# Nanobody variants against a bacterial DUF3768 domain-containing protein

The target, a bacterial DUF3768 domain-containing protein: MLTTHNPAKIAALNDAARKSFSGCRVYMTPGVQALYQTQAIAARVQAYDDFNQRNDPYGEHDFGSFEFCGETIFWKIEYYDLDFQMHSLDPSDPDITARVLTIMLGHEY

The starting nanobody, numbered sequentially along the chain: QLQLVESGGGLVQAGGSMRLSCAASRNVEIDIMGWHRQAPGKQRELVAKIQGGWIARADSVKGRFTISRDNTKNTVYLQMNSLKVEDTAVYYCAARVKGVADWYWGQGTQVTVSS

Predicted starting complex, target first:
Amino acid sequence: MLTTHNPAKIAALNDAARKSFSGCRVYMTPGVQALYQTQAIAARVQAYDDFNQRNDPYGEHDFGSFEFCGETIFWKIEYYDLDFQMHSLDPSDPDITARVLTIMLGHEY
Amino acid sequence: QLQLVESGGGLVQAGGSMRLSCAASRNVEIDIMGWHRQAPGKQRELVAKIQGGWIARADSVKGRFTISRDNTKNTVYLQMNSLKVEDTAVYYCAARVKGVADWYWGQGTQVTVSS
């Protein structure tokens, strides 16, 4: 399915989901959990704002990384249909899109 | 080091067609592949991308450009039809590779559309 790219709407939806952990499923990988710092890491993900043209060239605010206690932490929002069978056909439409936020170590990405 | 290898650019008359290709130099897991362009004196702008089953395009190329991907070859294609002089630009391939924070970019291929 072909869509006109609406990065501002997608970024707003992604920011809202990331900052609140509402409107998405949130997973932390075993590597992240083993750091025993899940609340602090979650807070850093929720506060993340380091988007620029180099790391976010499509302007969606769907991916980022930061250093935490000597580890590189990645976070990523993925877009699925509501049944989790396929990628969403239009991530700017929350009525057909399920968001999954995964927080992981660099080598787990 | 991973390189994105672009091909297919050149000179074409307005109303014509051209197909760009971009391949990753080795087999890696790629999350997103797509295209940007930069016209003389202008900022680099997005053109199109493929992310899983989602295809997104800039409004300026809707109906004229088609992006496709061969997942088995880590290759993305941009079919450009009904070319206009304003499509003249250096076209850059872009990819986000799993496990890497920054994007990879090709060196660019010149597309020149003459009237």
């Amino acid at each position: 399915m072909l869509t006109t790219h609406n990065p501002a709407k997608i970024a707003a939806l992604n920011d809202a989901a990331r900052k609140s952990f509402s409107g998405c499923r949130v997973y932390m990988t075993p590597g992240v959990q083993a750091l025993y710092q899940t609340q602090a890491i979650a807070a850093r993900v929720q506060a993340y704002d380091d988007f620029n043209q180099r790391n976010d060239p499509y302007g969606e605010h769907d991916f980022g990384s930061f250093e935490f206690c000597g580890e590189t932490i990645f976070w990523k929002i993925e877009y699925y249909d509501l049944d989790f069978q396929m990628h969403s056909l239009d991530p700017s439409d929350p009525d057909i899109t399920a968001r999954v936020l995964t927080i992981m170590l660099g080598h787990e990405y | 080091q991973l390189q994105l290898v672009e091909s297919g650019g050149g000179l074409v008359q307005a109303g014509g067609s051209m197909r760009l290709s971009c391949a990753a130099s080795r087999n890696v897991e790629i999350d997103i592949m797509g295209w940007h362009r930069q016209a003389p004196g202008k900022q680099r702008e997005l053109v199109a991308k493929i992310q899983g089953g989602w295809i997104a395009r800039a409004d300026s190329v809707k109906g004229r450009f088609t992006i496709s991907r061969d997942n088995t070859k880590n290759t993305v294609y941009l079919q450009m039809n009904s070319l206009k002089v304003e499509d003249t630009a250096v076209y850059y391939c872009a990819a986000r590779v799993k496990g890497v924070a920054d994007w990879y970019w090709g060196q660019g291929t010149q597309v020149t559309v003459s009237s």

All structures and binding changes here were computed from modelled complexes, not measured.

## Round 1: Gly52Phe and Ala56Tyr

Gly52Phe and Ala56Tyr, both in CDR2, made predicted binding far weaker. Gly52 had grazed the target's His87, and Ala56 had rested against its His5. The variant could not be placed reliably, so crowding by the new rings was only a plausible explanation.

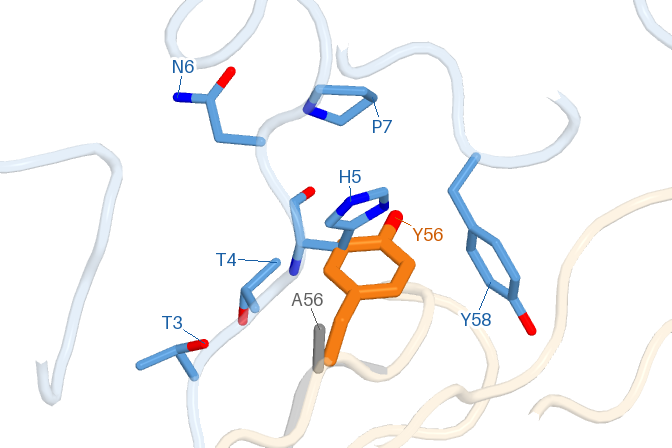
Ala56Tyr overlaid on the parent pose near target His5 and Tyr58, with the old side chain gray, the new one orange and target residues blue. In every panel, a dashed line is a polar contact in that particular model; a bond that most other predictions lack is treated as absent in the text.

## Round 2: Arg57Tyr and Val100Tyr

Arg57Tyr with Val100Tyr gave a better predicted binder, which became the parent sequence. Position 57 kept its main-chain hydrogen bonds to target Thr3 and His5 but left Leu2. Tyr100, like the valine, only skimmed the target's Phe63, Phe74 and Tyr109. Elsewhere, binder Asp31 gained a salt bridge to target Lys76, while the framework lost backbone hydrogen bonds to target Tyr58. These exchanges singled out neither mutation.

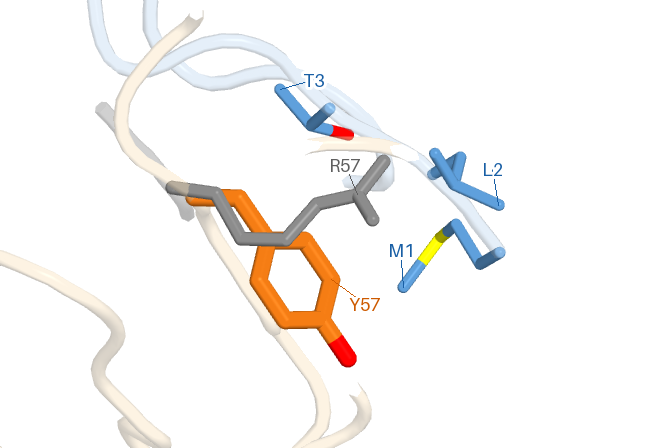
Arg57Tyr beside target Met1, Leu2 and Thr3.

## Round 3: Trp54Met, Lys98Phe and Tyr100Trp

Combining Trp54Met, Lys98Phe and Tyr100Trp produced a far poorer predicted binder, with no dependable model of the complex. Trp54 had covered a broad target patch including His5, Ile10, Tyr79 and Pro91, while Lys98 had leaned on target Tyr109. Methionine probably could not replace the indole's surface, although the other mutations may have contributed.

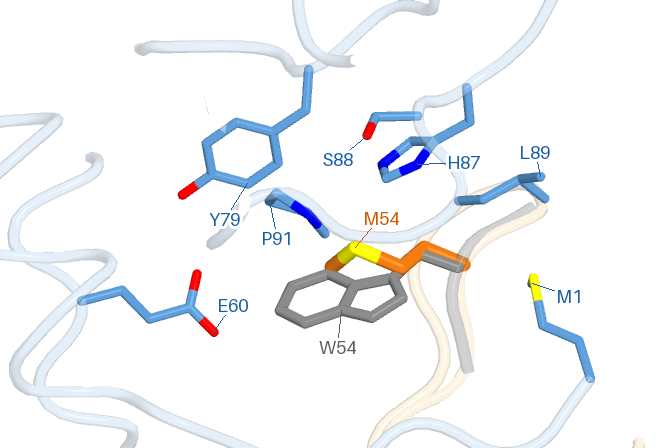
Trp54Met overlaid on the parent pose near target Glu60, Tyr79, His87 and Pro91.

## Round 4: Asp31Trp, Lys49His and Arg96His

With Asp31Trp, Lys49His and Arg96His, predicted binding was much weaker. The original side chains had formed salt bridges with the target's Lys76, Glu60 and Asp62, respectively. No convincing pose emerged, but tryptophan and largely neutral histidines would be expected to forfeit that charge pairing.

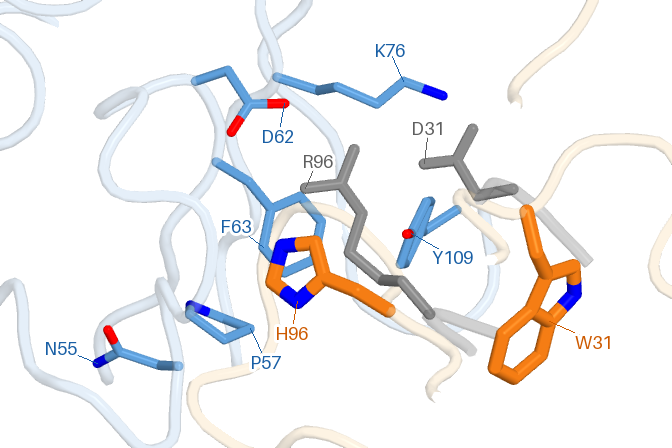
Arg96His and Asp31Trp overlaid on the parent pose near target Asp62, Lys76 and Tyr109.

## Round 5: Trp103Phe

Trp103Phe strengthened predicted binding and was carried forward. The smaller CDR3 ring still lay against the target loop at Asn55, Pro57 and Tyr58, and its backbone now hydrogen-bonded to that of target Arg54. Binder Ile32, Gln51 and Trp54 also picked up contacts, suggesting that the whole interface had settled a little differently.

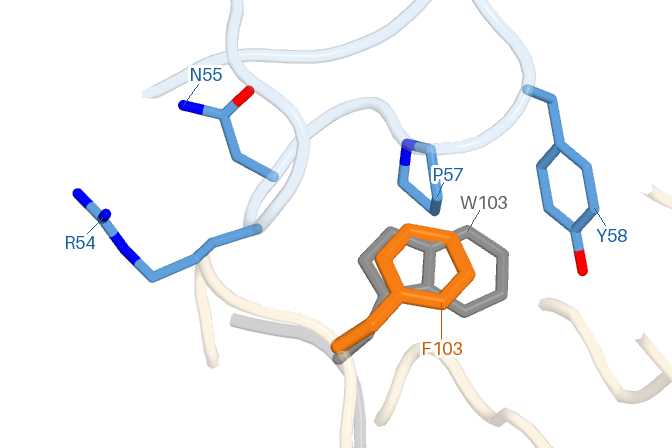
Trp103Phe beside target Arg54, Asn55, Pro57 and Tyr58.

## Round 6: Gly52Lys, Ala94Leu and Arg96Tyr

Gly52Lys, Ala94Leu and Arg96Tyr together weakened predicted binding sharply, leaving the binding mode uncertain. Gly52 and Ala94 had made only glancing contacts, whereas Arg96 had paired with the target's Asp62 and lain against its Phe63. Losing that charge was a likely cause, though not one isolated here.

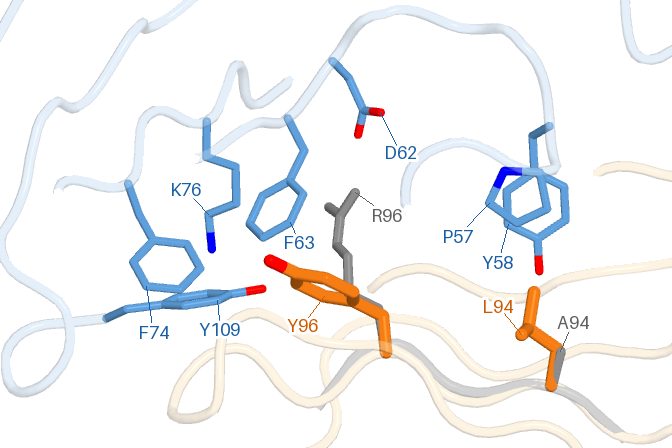
Arg96Tyr and Ala94Leu overlaid on the parent pose near target Tyr58, Asp62 and Phe63.

## Round 7: Ala101Pro and Phe103Tyr

Ala101Pro and Phe103Tyr left predicted binding essentially unchanged, and neither was kept. Proline met target Phe74 as alanine had, and tyrosine reproduced the phenylalanine's contacts with the target loop. The added hydroxyl apparently found no partner.

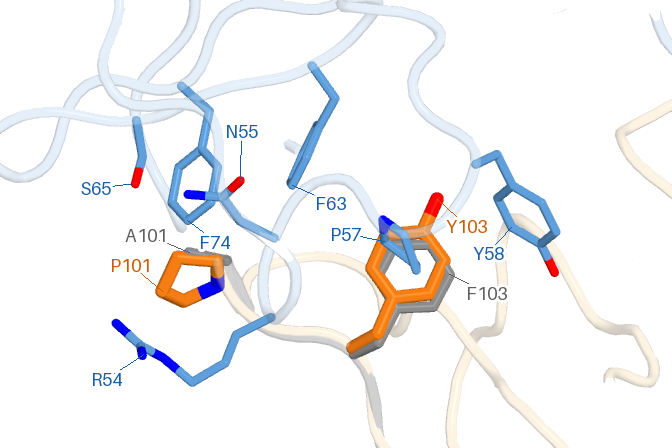
Phe103Tyr and Ala101Pro with target Asn55, Pro57, Tyr58 and Phe74.

## Round 8: Lys49Phe and Asp102Lys

The Lys49Phe and Asp102Lys variant was a much poorer predicted binder and had no trustworthy pose. Lys49 had paired with target Glu60, and Asp102 with target Arg54. One mutation removed a complementary charge and the other reversed one, presumably turning attraction into repulsion.

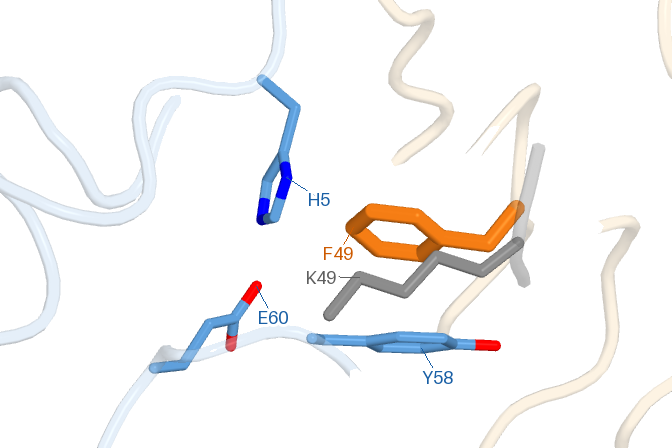
Lys49Phe with target His5, Tyr58 and Glu60.

## Round 9: Gly52Val, Lys98Gly and Gly99Tyr

After Gly52Val, Lys98Gly and Gly99Tyr, predicted binding was far weaker. Lys98 had rested on target Tyr109, and both glycines had only brushed the target. With no reliable structure, lost packing could not be distinguished from altered loop shape, a common risk when glycines are added or removed.

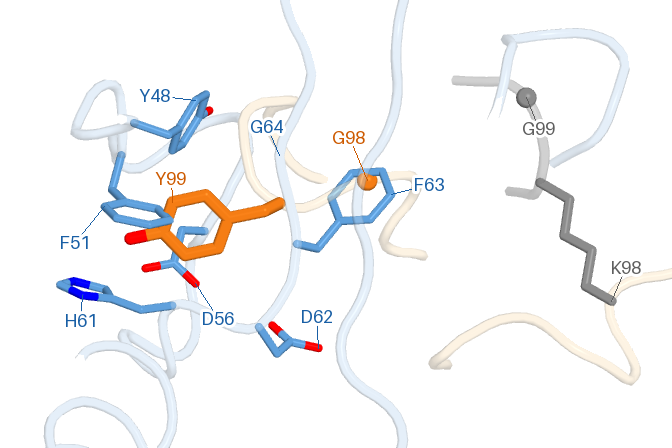
Gly99Tyr and Lys98Gly overlaid on the parent pose, with target residues including His61, Asp62 and Phe63.

## Round 10: Ala94Leu

Ala94Leu alone made no appreciable difference to predicted binding, so the parent sequence stood. Alanine had scarcely reached the target's Tyr58, whereas leucine packed against both that ring and the adjacent Pro57. Binder Trp54 lost contact with target Thr3, perhaps offsetting the extra hydrophobic packing.

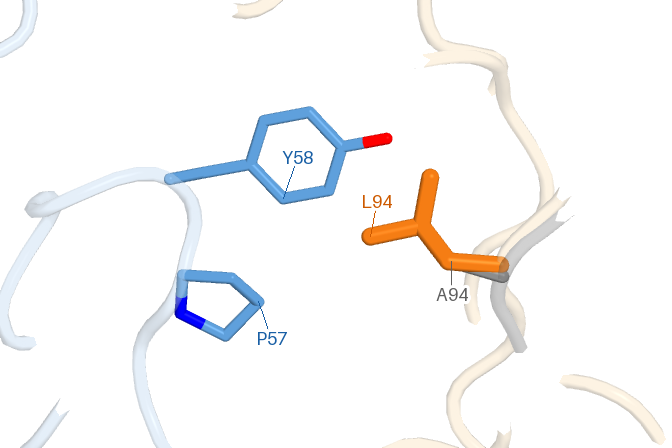
Ala94Leu beside target Pro57 and Tyr58.

## Round 11: Lys49Met, Gly99Phe and Asp102Glu

Lys49Met, Gly99Phe and Asp102Glu yielded a far poorer predicted binder that could not be positioned with confidence. Methionine resembles lysine's aliphatic stem but cannot form its salt bridge to target Glu60. Added bulk at position 99, or a longer acid facing target Arg54, may also have hurt.

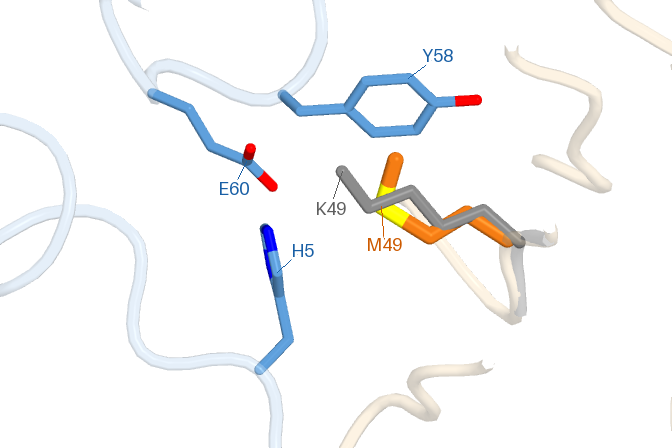
Lys49Met overlaid on the parent pose near target His5, Tyr58 and Glu60.

## Round 12: Lys49Tyr

Lys49Tyr by itself made predicted binding much weaker. The tyrosine still packed against the target's Tyr58 and hydrogen-bonded to its His5 and Glu60, but the salt bridge was gone. Binder Trp54 also lost its packing against target His5, Glu60 and Tyr79. Lysine therefore seemed to matter both for its charge and for letting the tryptophan sit properly.

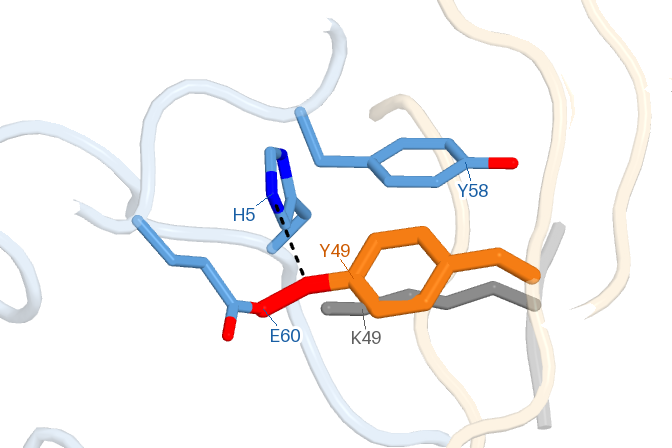
Lys49Tyr among target His5, Tyr58 and Glu60.

## Round 13: Arg96Ser

The single mutation Arg96Ser gave a much poorer predicted binder. Arginine had reached the target's Asp62 and Phe63, whereas the short serine made no persistent contact. Hydrogen bonds from binder Asp31 and Gln51 to the target disappeared too, suggesting that the arginine supported a wider polar network.

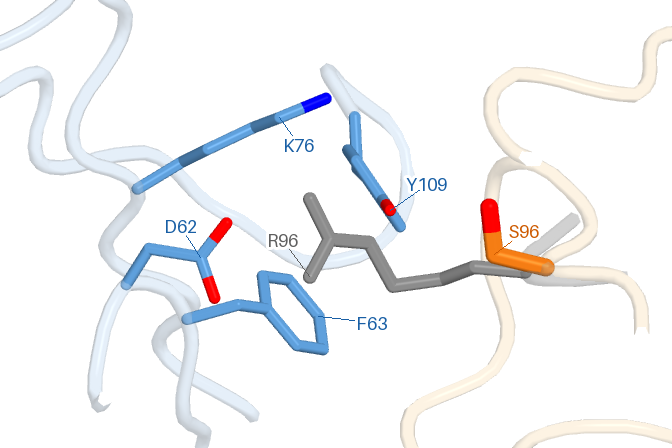
Arg96Ser with target Asp62, Phe63, Lys76 and Tyr109.

## Round 14: Ile32Phe and Lys98Tyr

Pairing Ile32Phe with Lys98Tyr weakened predicted binding. The new rings kept their predecessors' target partners, Tyr58 and Tyr109 respectively. Elsewhere, hydrogen bonds to the target's Asp62 and Thr4 gave way to others at its Thr3. These mixed changes did not clearly explain the decline.

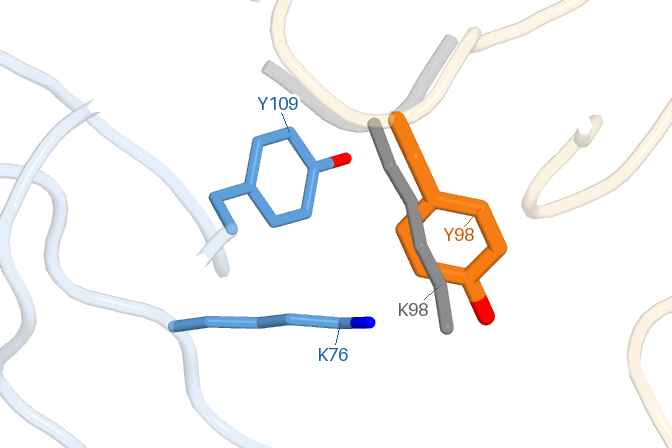
Lys98Tyr near target Lys76 and Tyr109.

## Round 15: Lys49Phe, Trp54Asp and Gly99Ile

Lys49Phe, Trp54Asp and Gly99Ile left predicted binding far weaker, with no credible complex. Lys49 and Trp54 had both contacted target Glu60, while Gly99 had been peripheral. Removing a positive charge and a large ring, while introducing an acid near that glutamate, probably spoiled the CDR2 surface.

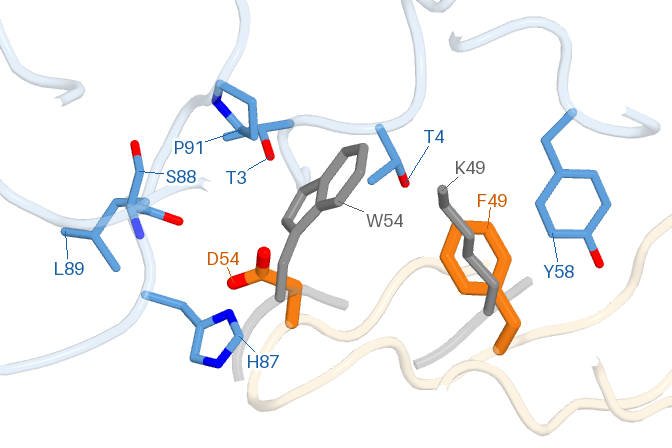
Trp54Asp and Lys49Phe with target Thr3, Tyr58, His87 and Pro91.

## Round 16: Tyr57Arg, Ala94Leu and Phe103Trp

Tyr57Arg, Ala94Leu and Phe103Trp made predicted binding stronger, and this variant became the parent sequence. Two of the mutations restored starting residues. Arg57 kept the backbone bond to target His5 but not the tyrosine's contacts with target Leu2 and Thr3. Leu94 reached the target's Pro57 and Tyr58, while Trp103 retained the phenylalanine's contacts and added a hydrogen bond to the backbone of target Asn55.

Framework Trp35 and His36 also hydrogen-bonded to this loop, although some contacts elsewhere lapsed, including the salt bridge to target Lys76. Since Ala94Leu alone had been neutral and phenylalanine had earlier outperformed tryptophan, the benefit appeared to depend on the combination.

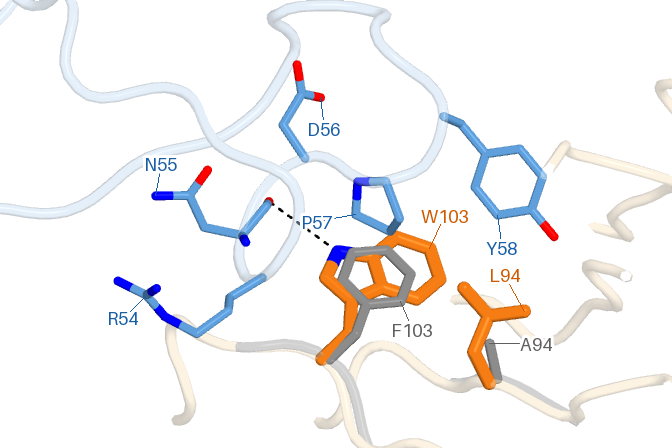
Phe103Trp and Ala94Leu against target residues Arg54 through Tyr58.

## Round 17: Asp31Gln, Arg96Tyr and Asp102Glu

Introducing Asp31Gln, Arg96Tyr and Asp102Glu made a far poorer predicted binder. Gln31 preserved the hydrogen bond to target Tyr109. Tyr96 lay against the target's Phe63 and Tyr109 but could not form the salt bridge to its Asp62. Glu102 lost hold of target Arg54 despite keeping its charge, hinting that side-chain length mattered there.

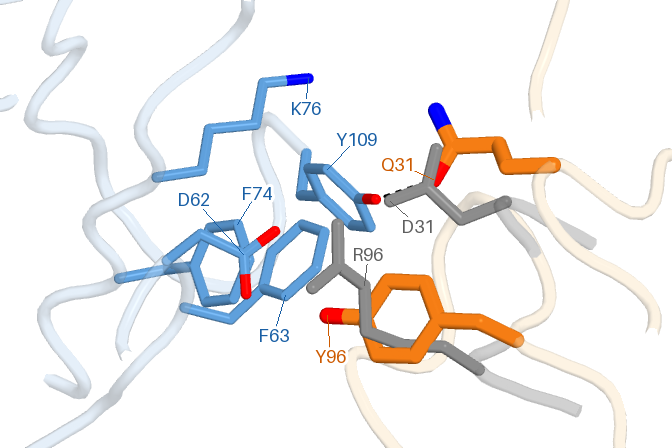
Arg96Tyr and Asp31Gln with target Asp62, Phe63, Lys76 and Tyr109.

## Round 18: Trp54Arg and Trp103Tyr

With Trp54Arg and Trp103Tyr, predicted binding was weaker. The binder's new Arg54 formed a salt bridge with target Glu60 and still touched Pro91, but gave up most of the indole's packing. Tyr103 stayed on its target loop without the hydrogen bond to Asn55. The added charge pair apparently did not repay these losses.

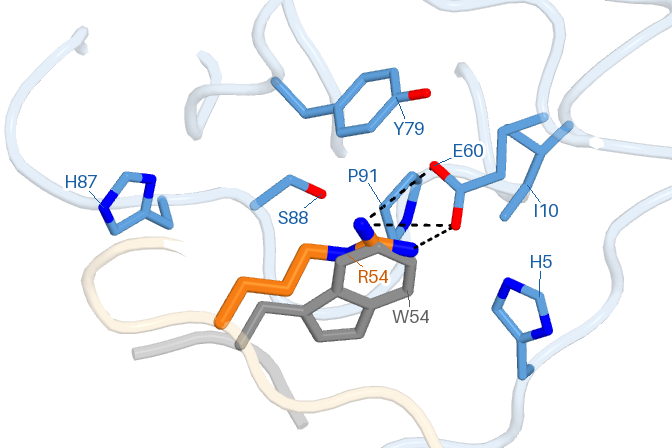
Trp54Arg among target His5, Ile10, Glu60, Tyr79 and Pro91.

## Round 19: Arg57Gly, Leu94Trp and Tyr100Leu

Arg57Gly, Leu94Trp and Tyr100Leu resulted in much weaker predicted binding. Gly57 still bonded through its backbone, and Leu100 remained marginal. Trp94 touched the target's Pro57 but no longer its Tyr58, and binder Trp35, His36 and Ala48 lost hydrogen bonds to that loop. The indole may have been too large, though it was not tested alone.

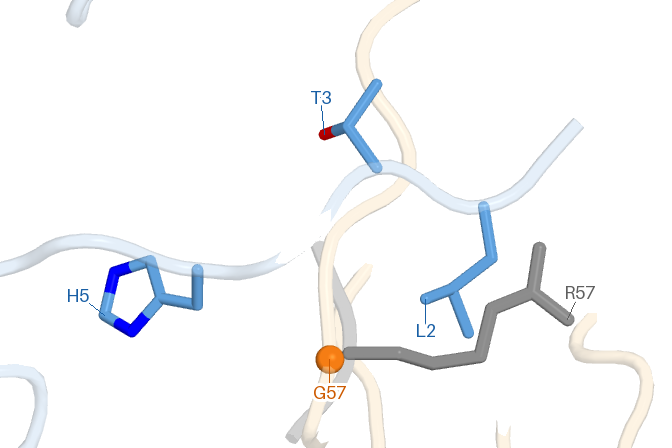
Arg57Gly beside target Leu2, Thr3 and His5.

## What this target wants from a binder

The best design came from round 16. It differed from the start only by Ala94Leu and Val100Tyr, yet was a far better predicted binder.

Its sequence: QLQLVESGGGLVQAGGSMRLSCAASRNVEIDIMGWHRQAPGKQRELVAKIQGGWIARADSVKGRFTISRDNTKNTVYLQMNSLKVEDTAVYYCLARVKGYADWYWGQGTQVTVSS

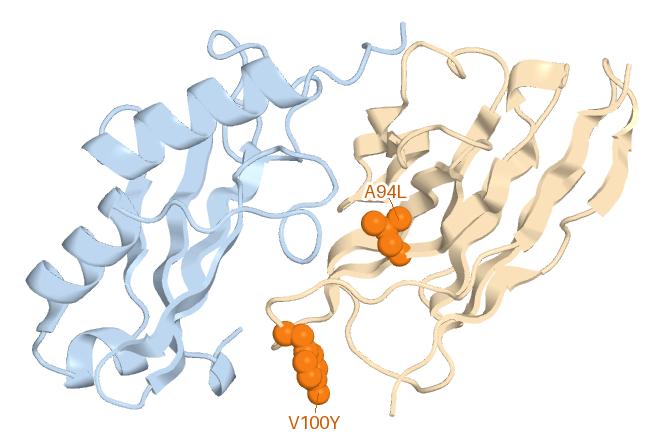
The final complex, with the target pale blue, the binder pale orange and side chains that differ from the start as orange spheres.

The predictions favored a binder that enclosed the target's Pro57 and Tyr58, using framework His36, Leu46 and Trp105 together with leucine at 94 and an aromatic ring at 103. Which ring did best depended on the surrounding sequence. Around this core they favored complementary charges: Lys49 for target Glu60, Arg96 for target Asp62 and, less certainly, Asp102 for target Arg54. Tryptophan at 54 supplied broad packing, although its replacements were only tested alongside other mutations.

The predictions argued most clearly against replacing Lys49 or Arg96, since every such variant fared far worse, including the single mutants. Combined mutations also suggested caution about bulk at binder Gly52, Ala56 and Gly99, about replacing Lys98, and about anything as large as tryptophan at 94.